How does an antibody hold a surface where carboxylates sit beside exposed hydrophobic side chains? On this KTSC domain-containing protein, covering the nonpolar groups also means taking water away from charges, which then need partners.

The target sequence is MEDFGITLSINSRLIEATVHPHIEGETTYYDVTTDDFSISIYKETMYTWAAMDDAGFSAEEIQTIGEQLNDY

The starting Fv is VH: EVQLVESGGGLVQPGRSLRLSCTASGFMFDLSFMDWVRQAPGKGLEWVAEIANQFFGYHTEYAESVKGRFTISRDDSKSIVYLQMNSLRTEDTALYYCTRLLFRRYDGVKYKLLAVWGKGTTVTVSS VL: DIQMTQSPSSVSASVGDRVTITCRASQSIGTKLNWYQQKPGKAPKLLIYKASTLHSGVPSRFSGSGSGTDFTLTISSLQPEDFASYFCQQESQYPFTFGGGTKVEME

A model of the two together, with the target as the first chain:
Amino acid sequence: MEDFGITLSINSRLIEATVHPHIEGETTYYDVTTDDFSISIYKETMYTWAAMDDAGFSAEEIQTIGEQLNDY
Amino acid sequence: EVQLVESGGGLVQPGRSLRLSCTASGFMFDLSFMDWVRQAPGKGLEWVAEIANQFFGYHTEYAESVKGRFTISRDDSKSIVYLQMNSLRTEDTALYYCTRLLFRRYDGVKYKLLAVWGKGTTVTVSS
Amino acid sequence: DIQMTQSPSSVSASVGDRVTITCRASQSIGTKLNWYQQKPGKAPKLLIYKASTLHSGVPSRFSGSGSGTDFTLTISSLQPEDFASYFCQQESQYPFTFGGGTKVEME
Repeated sequence: MEDFGITLSINSRLIEATVHPHIEGETTYYDVTTDDFSISIYKETMYTWAAMDDAGFSAEEIQTIGEQLNDY
Repeated sequence: EVQLVESGGGLVQPGRSLRLSCTASGFMFDLSFMDWVRQAPGKGLEWVAEIANQFFGYHTEYAESVKGRFTISRDDSKSIVYLQMNSLRTEDTALYYCTRLLFRRYDGVKYKLLAVWGKGTTVTVSS
Repeated sequence: DIQMTQSPSSVSASVGDRVTITCRASQSIGTKLNWYQQKPGKAPKLLIYKASTLHSGVPSRFSGSGSGTDFTLTISSLQPEDFASYFCQQESQYPFTFGGGTKVEME
């Protein structure tokens, strides 16, 4: 799967991130990396996002980041 | 332009205290991990301390040689990282660099790199 | 703590030479090794991370290799601006530790 760039909004700040999608079994994981953090997240359901690696973000923050990926 | 400007160095006697400051600009300071690295005159590099961002609860790490004597802290509203140095010893004499840590991830593995460095501030501990 | 042993401590070389610097970790660090260049009177500059990945803006004459405990930095054709000290650094675990450095100087 091909990497892509995204602009994330975190704490009302716009941050450039690289997203690396990869498949492990039947699940697609999205590694979202910026200069300052890296998380590994996946869609747990059609509407919910969960983290393999949350980098200290709360479940609500993971959901918000994941929802920004939905537009891609 | 990303910039790190250290200040607060000077000449102090052993057993005294000194606080270093590093003023940051040109990046999202509040999201960044920040480090201190020092270099004794004519010597190699020694990592000193790191402070994480708010999402990591401002977690800190220290070199064993400074643990219990030095405290790293930050003020995100001013974009400043500090190094409080107590109980200074002659072996603490060095040029102290402020650095910005970057993260990369490849194949699920995180990598950490000290990518941005200030010019440093000199601390001399001498009786 | 992970000790980083760097060799040689210095090397005399001429412009155009191939220069090889080695770094050994006291335990496996995978590929969590960085290389820095430091010119006299200047701050260190990141060259390589992840053992072999060039940092942005670093010339392609620099290369890194290795994994586990043994690592190499190579300058394929030394340029005048490459006379400097070079340091390896592990980021596998805290505290981060640097090698003792290698001074590359003009013959």

H: and L: denote the heavy and light chains, each numbered sequentially, and target residues have no prefix. Initially H:R100, H:R104, H:R105 and H:K110 pair with aspartates, while H:L31, H:F55 and H:F103 cover hydrophobic groups. All structures and shifts in binding here come from computation, with no experiment behind them. Each step mutates the template, the best design so far.

The first step, L to V at position H:31 with F to V at position H:55, comes out behind in the prediction. H:L31 rests on I15 and D36, and H:F55 on I10, F57 and E61. Valines may fall short of these surfaces, but the variant cannot be placed reliably.

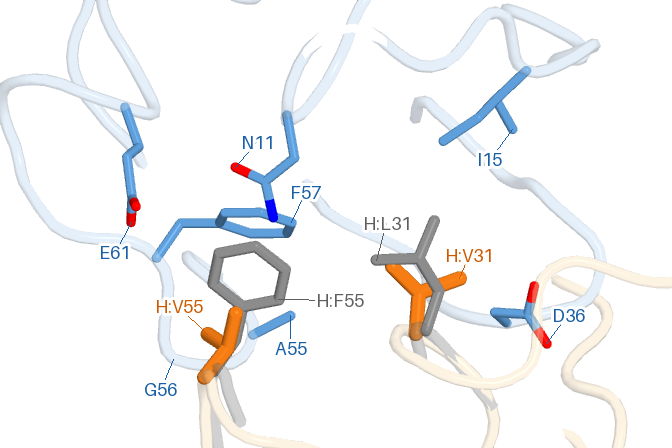
Valines at H:31 and H:55 are overlaid on the template pose near I15 and F57, with old side chains gray, new ones orange and target residues blue. Throughout, dashed lines are the polar contacts of just the one model drawn; a bond that most other predictions lack is treated as absent in the text.

F to Y at position H:103 with R to G at position H:104 is computed to be unfavorable. H:F103 lies against D36 and F37 and shares a backbone hydrogen bond with D35, the salt-bridge partner of H:R104. The new pose is uncertain, though glycine cannot keep that bridge.

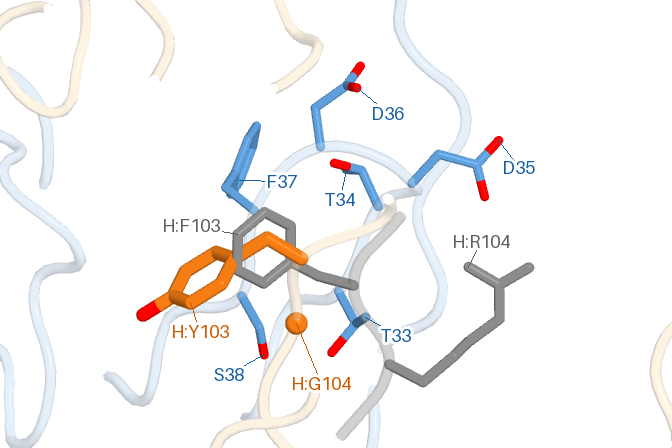
H:Y103 and H:G104 are laid onto the template pose beside D35, D36 and F37.

Changing M to F at position H:28 and F to N at position H:56 comes out ahead in the prediction. Methionine touches R13, whereas the broader ring reaches I15 too. At H:56, packing against A55 gives way to a hydrogen bond with its backbone. Either could supply the gain, and both enter the template.

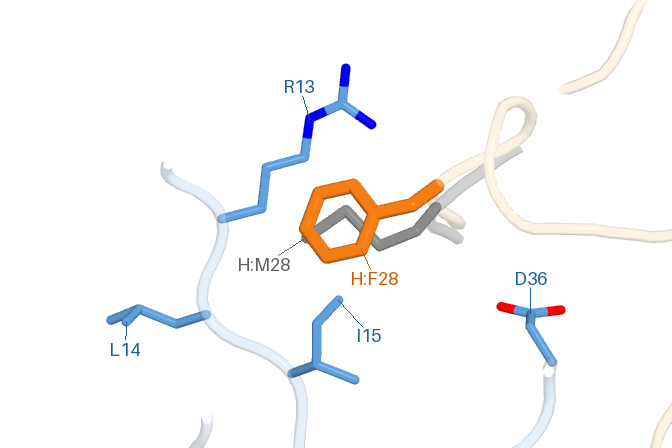
M to F at position H:28 is shown with R13 and I15.

Next, F to Q at position H:55 and K to N at position H:110 are together computed to be unfavorable. Glutamine keeps F57 but trades E61 for G56. H:K110 bonds to the S38 backbone and pairs with D53, while the shorter, neutral asparagine only grazes them. H:L31 also loses I15, and H:R105 its bond to the S38 backbone, suggesting wider loosening.

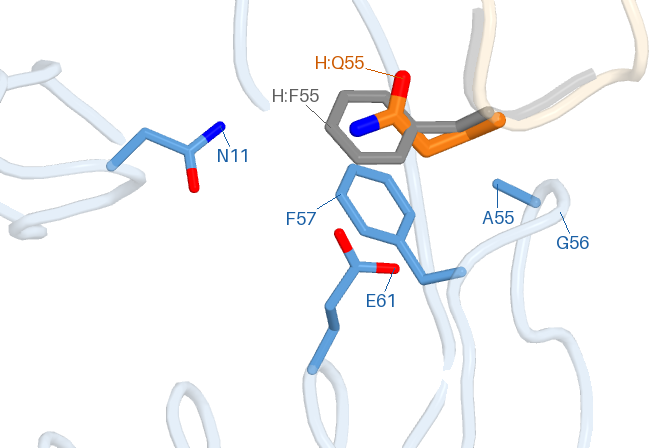
F to Q at position H:55 appears beside G56, F57 and E61.

With L to H at position H:31 and K to Y at position H:110, the design comes out far behind in the prediction. No dependable pose emerges. Plausibly, polar histidine suits I15 less well than leucine does, and tyrosine cannot replace the charge facing D53.

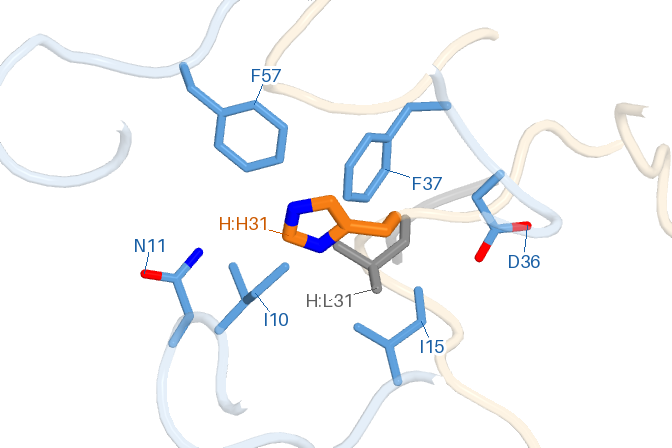
L to H at position H:31 is drawn with I15, D36 and F37.

R to H at position H:105 plus K to N at position H:110 is computed to be strongly unfavorable. Both original residues hydrogen-bond to S38 and form salt bridges with D53. The variant's geometry is unresolved, but removing both partners of that carboxylate is a likely cost.

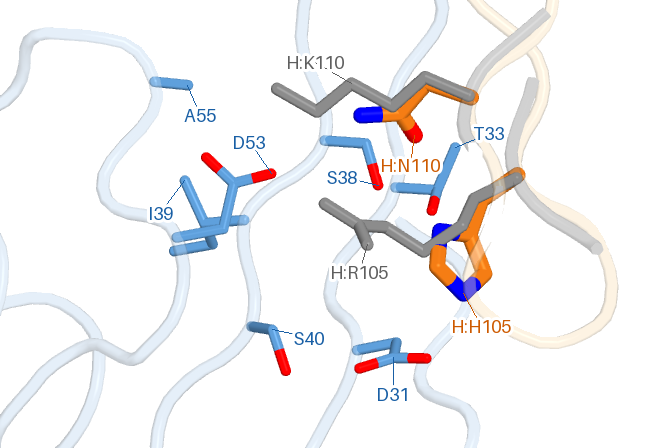
H:H105 and H:N110 are superimposed on the template pose near S38 and D53.

Reverting F to M at position H:28 while changing S to D at position H:32 comes out far behind in the prediction. The ring covering I15 goes, and the hydroxyl bonded to D36 becomes a carboxylate. I suspect charge repulsion, though there is no trustworthy pose to check.

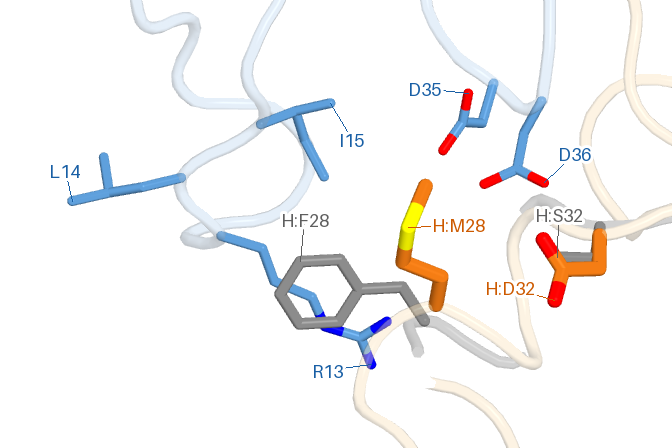
H:M28 and H:D32 are set on the template pose with R13, I15 and D36.

The next step, F to N at both positions H:55 and H:103, is computed to be very unfavorable. The rings lie against F57 and F37 respectively, and small polar amides probably cover those aromatic faces poorly. Where this variant would sit is unclear.

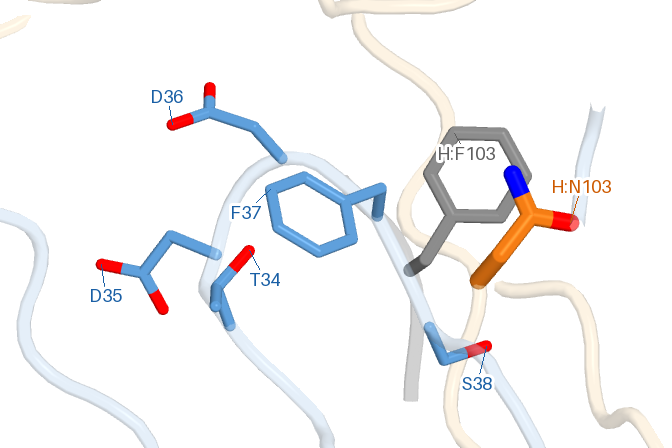
F to N at position H:103 is shown alongside D35, D36 and F37.

G to R at position H:57 with L to V at position H:102 comes out far ahead in the prediction. Glycine has no lasting contact, whereas arginine reaches the G56 backbone with a hydrogen bond. Valine packs against D35 as leucine does, and H:F55 regains I10. The added reach is an attractive explanation, but the two contributions cannot be separated. Both mutations are carried forward.

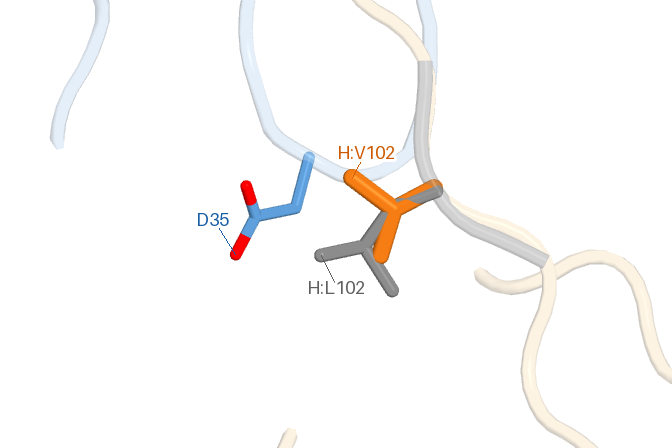
L to V at position H:102 is seen next to D35.

Pairing F to Y at position H:55 with F to R at position H:103 is computed to be strongly unfavorable. A hydroxyl is added to the ring that meets I10, F57 and E61, and a charge replaces the ring on F37. Without a credible pose, disrupted nonpolar packing remains a guess.

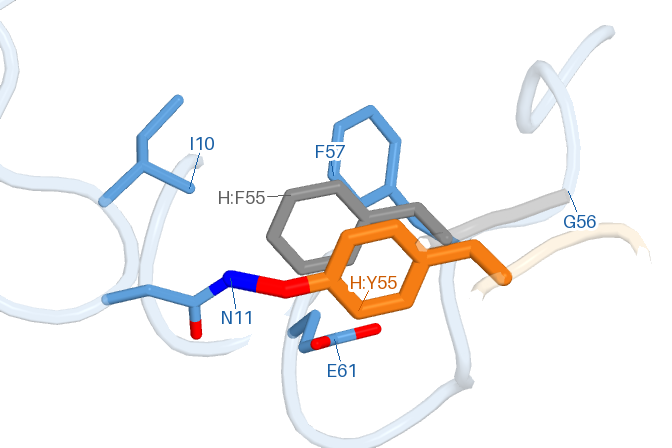
F to Y at position H:55 appears with I10, F57 and E61.

A variant carrying R to G at position H:105 and G to N at position H:108 comes out behind in the prediction. Arginine's contacts with D31, S38 and D53 give way to a backbone hydrogen bond to T33. H:108, previously just brushing D31, now bonds to H22, D31 and S40 and touches Y29 and M52. Its neighbors pick up H20, while H:F55 loses I10. The new contacts apparently fail to repay the losses.

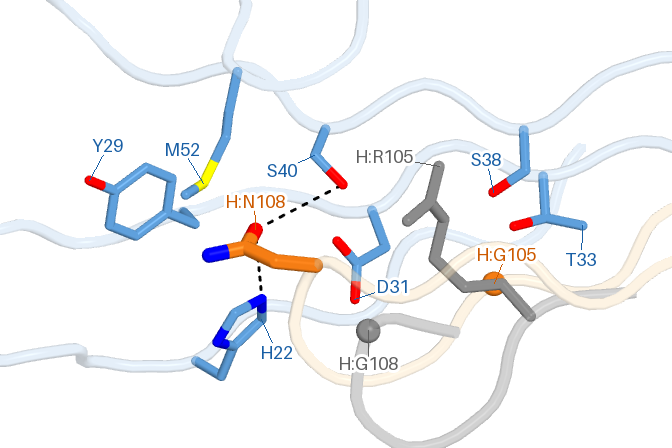
The mutations to H:G105 and H:N108 are drawn among H22, D31, T33 and S40.

S to R at position H:32 with F to P at position H:103 comes out far behind in the prediction. No pose is convincing. Arginine may be too bulky for serine's place at D36, and proline removes both the ring on F37 and a backbone NH, possibly disturbing the pairing with D35.

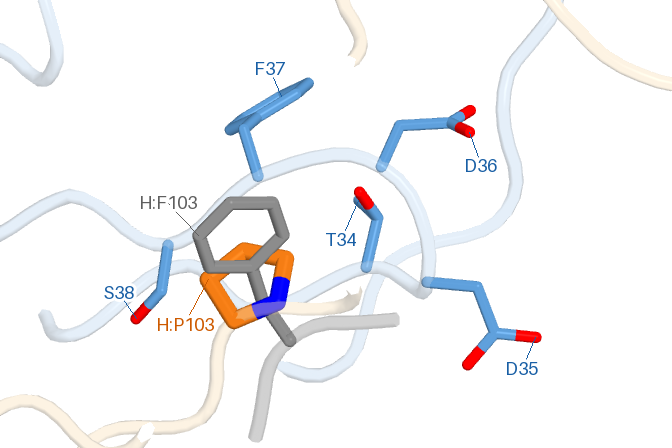
F to P at position H:103 is shown near D35 and F37.

Mutating D to Q at position H:30 and F to K at position H:103 is computed to be highly unfavorable. H:D30 bonds to N11 and forms a salt bridge with R13, which glutamine cannot reproduce. Lysine might suit the nearby aspartates but offers F37 no ring. The placement is too uncertain to test either idea.

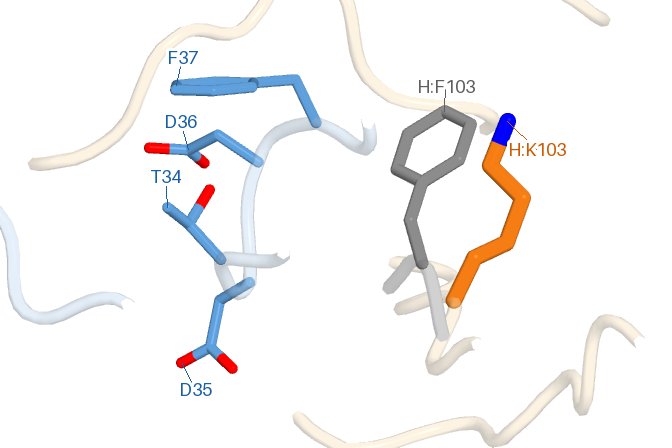
F to K at position H:103 is pictured with D35, D36 and F37.

F to T at position H:28 alongside N to Y at position H:56 comes out far behind in the prediction. Threonine gives up I15 and scarcely reaches R13. Tyrosine leaves A55 for F37, F57 and the S38 backbone, and H:N53 and H:F55 gain contacts, but H:R105 loses its packing and backbone bond at S38. The larger ring may be crowding CDR-H3.

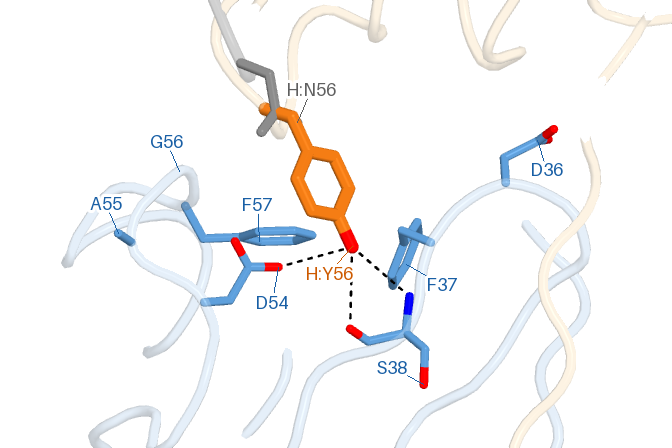
N to Y at position H:56 is drawn with F37, S38, A55 and F57.

S to A at position H:32 with A to G at position H:52 is computed to be favorable, and both join the template. Alanine surrenders the hydrogen bond to D36, and H:52 has no steady contact either way. Elsewhere H:R57 pairs with E61 and H:F103 settles against D35, while H:N56 loses its A55 bond. Smaller residues may let the loops reseat, since the local contacts do not explain the gain.

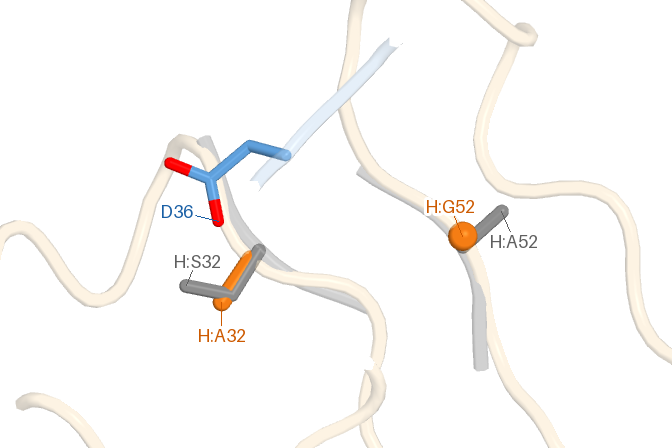
The mutations to H:A32 and H:G52 are shown with D36.

With R to Q at position H:105 and G to R at position H:108, the variant comes out far behind in the prediction. Glutamine bonds to D31, T33 and S38 but drops D53. H:108 goes from skimming D31 to touching H22 and pairing with E24. A salt bridge there seems no substitute for the original.

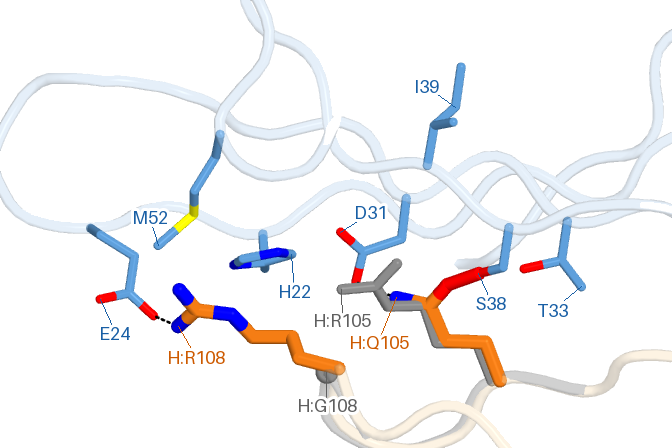
The mutations to H:Q105 and H:R108 appear with H22, E24, D31 and S38.

D to E at position H:30 plus R to S at position H:105 is computed to be strongly unfavorable. Glutamate keeps R13 but loses N11, and serine exchanges D31, S38 and D53 for contact with T33. New contacts from H:L31 to R13 and H:G108 to D31 appear insufficient to compensate.

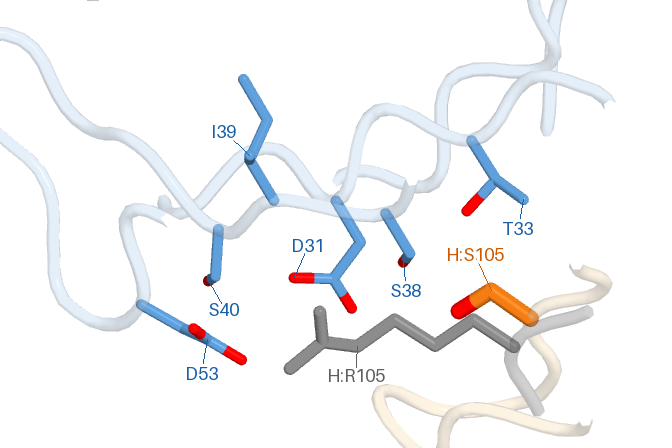
R to S at position H:105 is seen with T33, S38 and D53.

Combining R to S at position H:57 with R to T at position H:100 comes out far behind in the prediction. The arginines pair with E61 and with D35 and D36, respectively. The variant has no settled pose, but short neutral residues would presumably leave those acids poorly compensated.

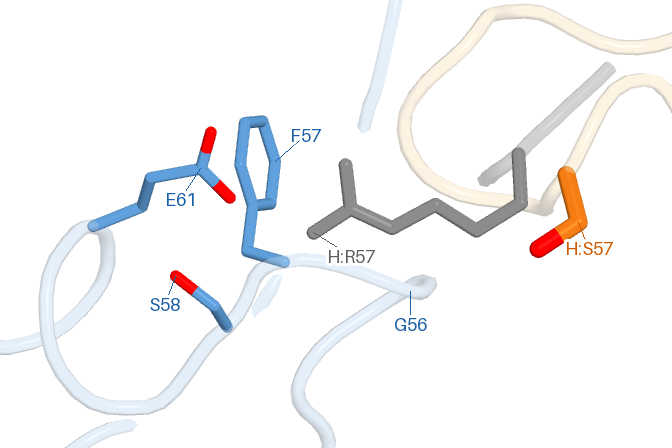
R to S at position H:57 is shown near G56 and E61.

The best design comes out far ahead of the start in the prediction. It carries H:F28, H:A32, H:G52, H:N56, H:R57 and H:V102, with the light chain unchanged, and its interface is modelled with confidence.

Its sequence is VH: EVQLVESGGGLVQPGRSLRLSCTASGFFFDLAFMDWVRQAPGKGLEWVAEIGNQFNRYHTEYAESVKGRFTISRDDSKSIVYLQMNSLRTEDTALYYCTRLVFRRYDGVKYKLLAVWGKGTTVTVSS VL: DIQMTQSPSSVSASVGDRVTITCRASQSIGTKLNWYQQKPGKAPKLLIYKASTLHSGVPSRFSGSGSGTDFTLTISSLQPEDFASYFCQQESQYPFTFGGGTKVEME

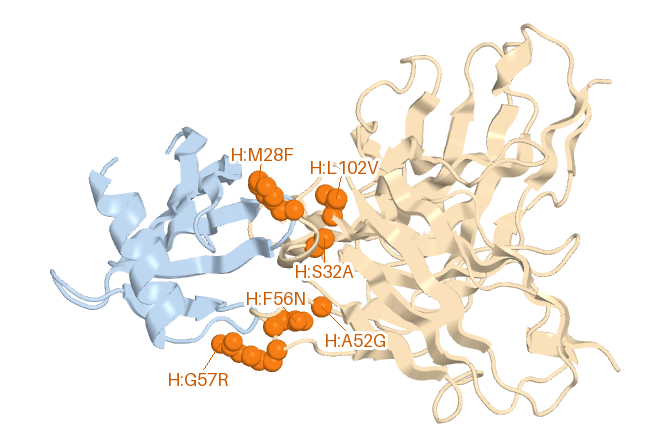
The final complex has the target pale blue, the binder pale orange and side chains differing from the start as orange spheres.

The predictions favor long, positive side chains facing the target's acids: H:R100 at D35 and D36, H:R104 at D35, H:R105 and H:K110 at D53 and neighboring S38, and H:R57 at E61. H:D30 supplies the opposite charge for R13 and, with H:Q54, bonds to N11. They also favor nonpolar cover, with H:F28 and H:L31 on I15, H:F55 on I10 and F57, and H:F103 on F37, plus small residues at H:32 and H:52.

They disfavor neutralizing the basic residues, replacing those phenylalanines even with tyrosine, or putting a charge at H:32, and extra contacts from H:108 do not rescue the loss of H:R105. Because the mutations come in pairs, each single-position preference remains an inference.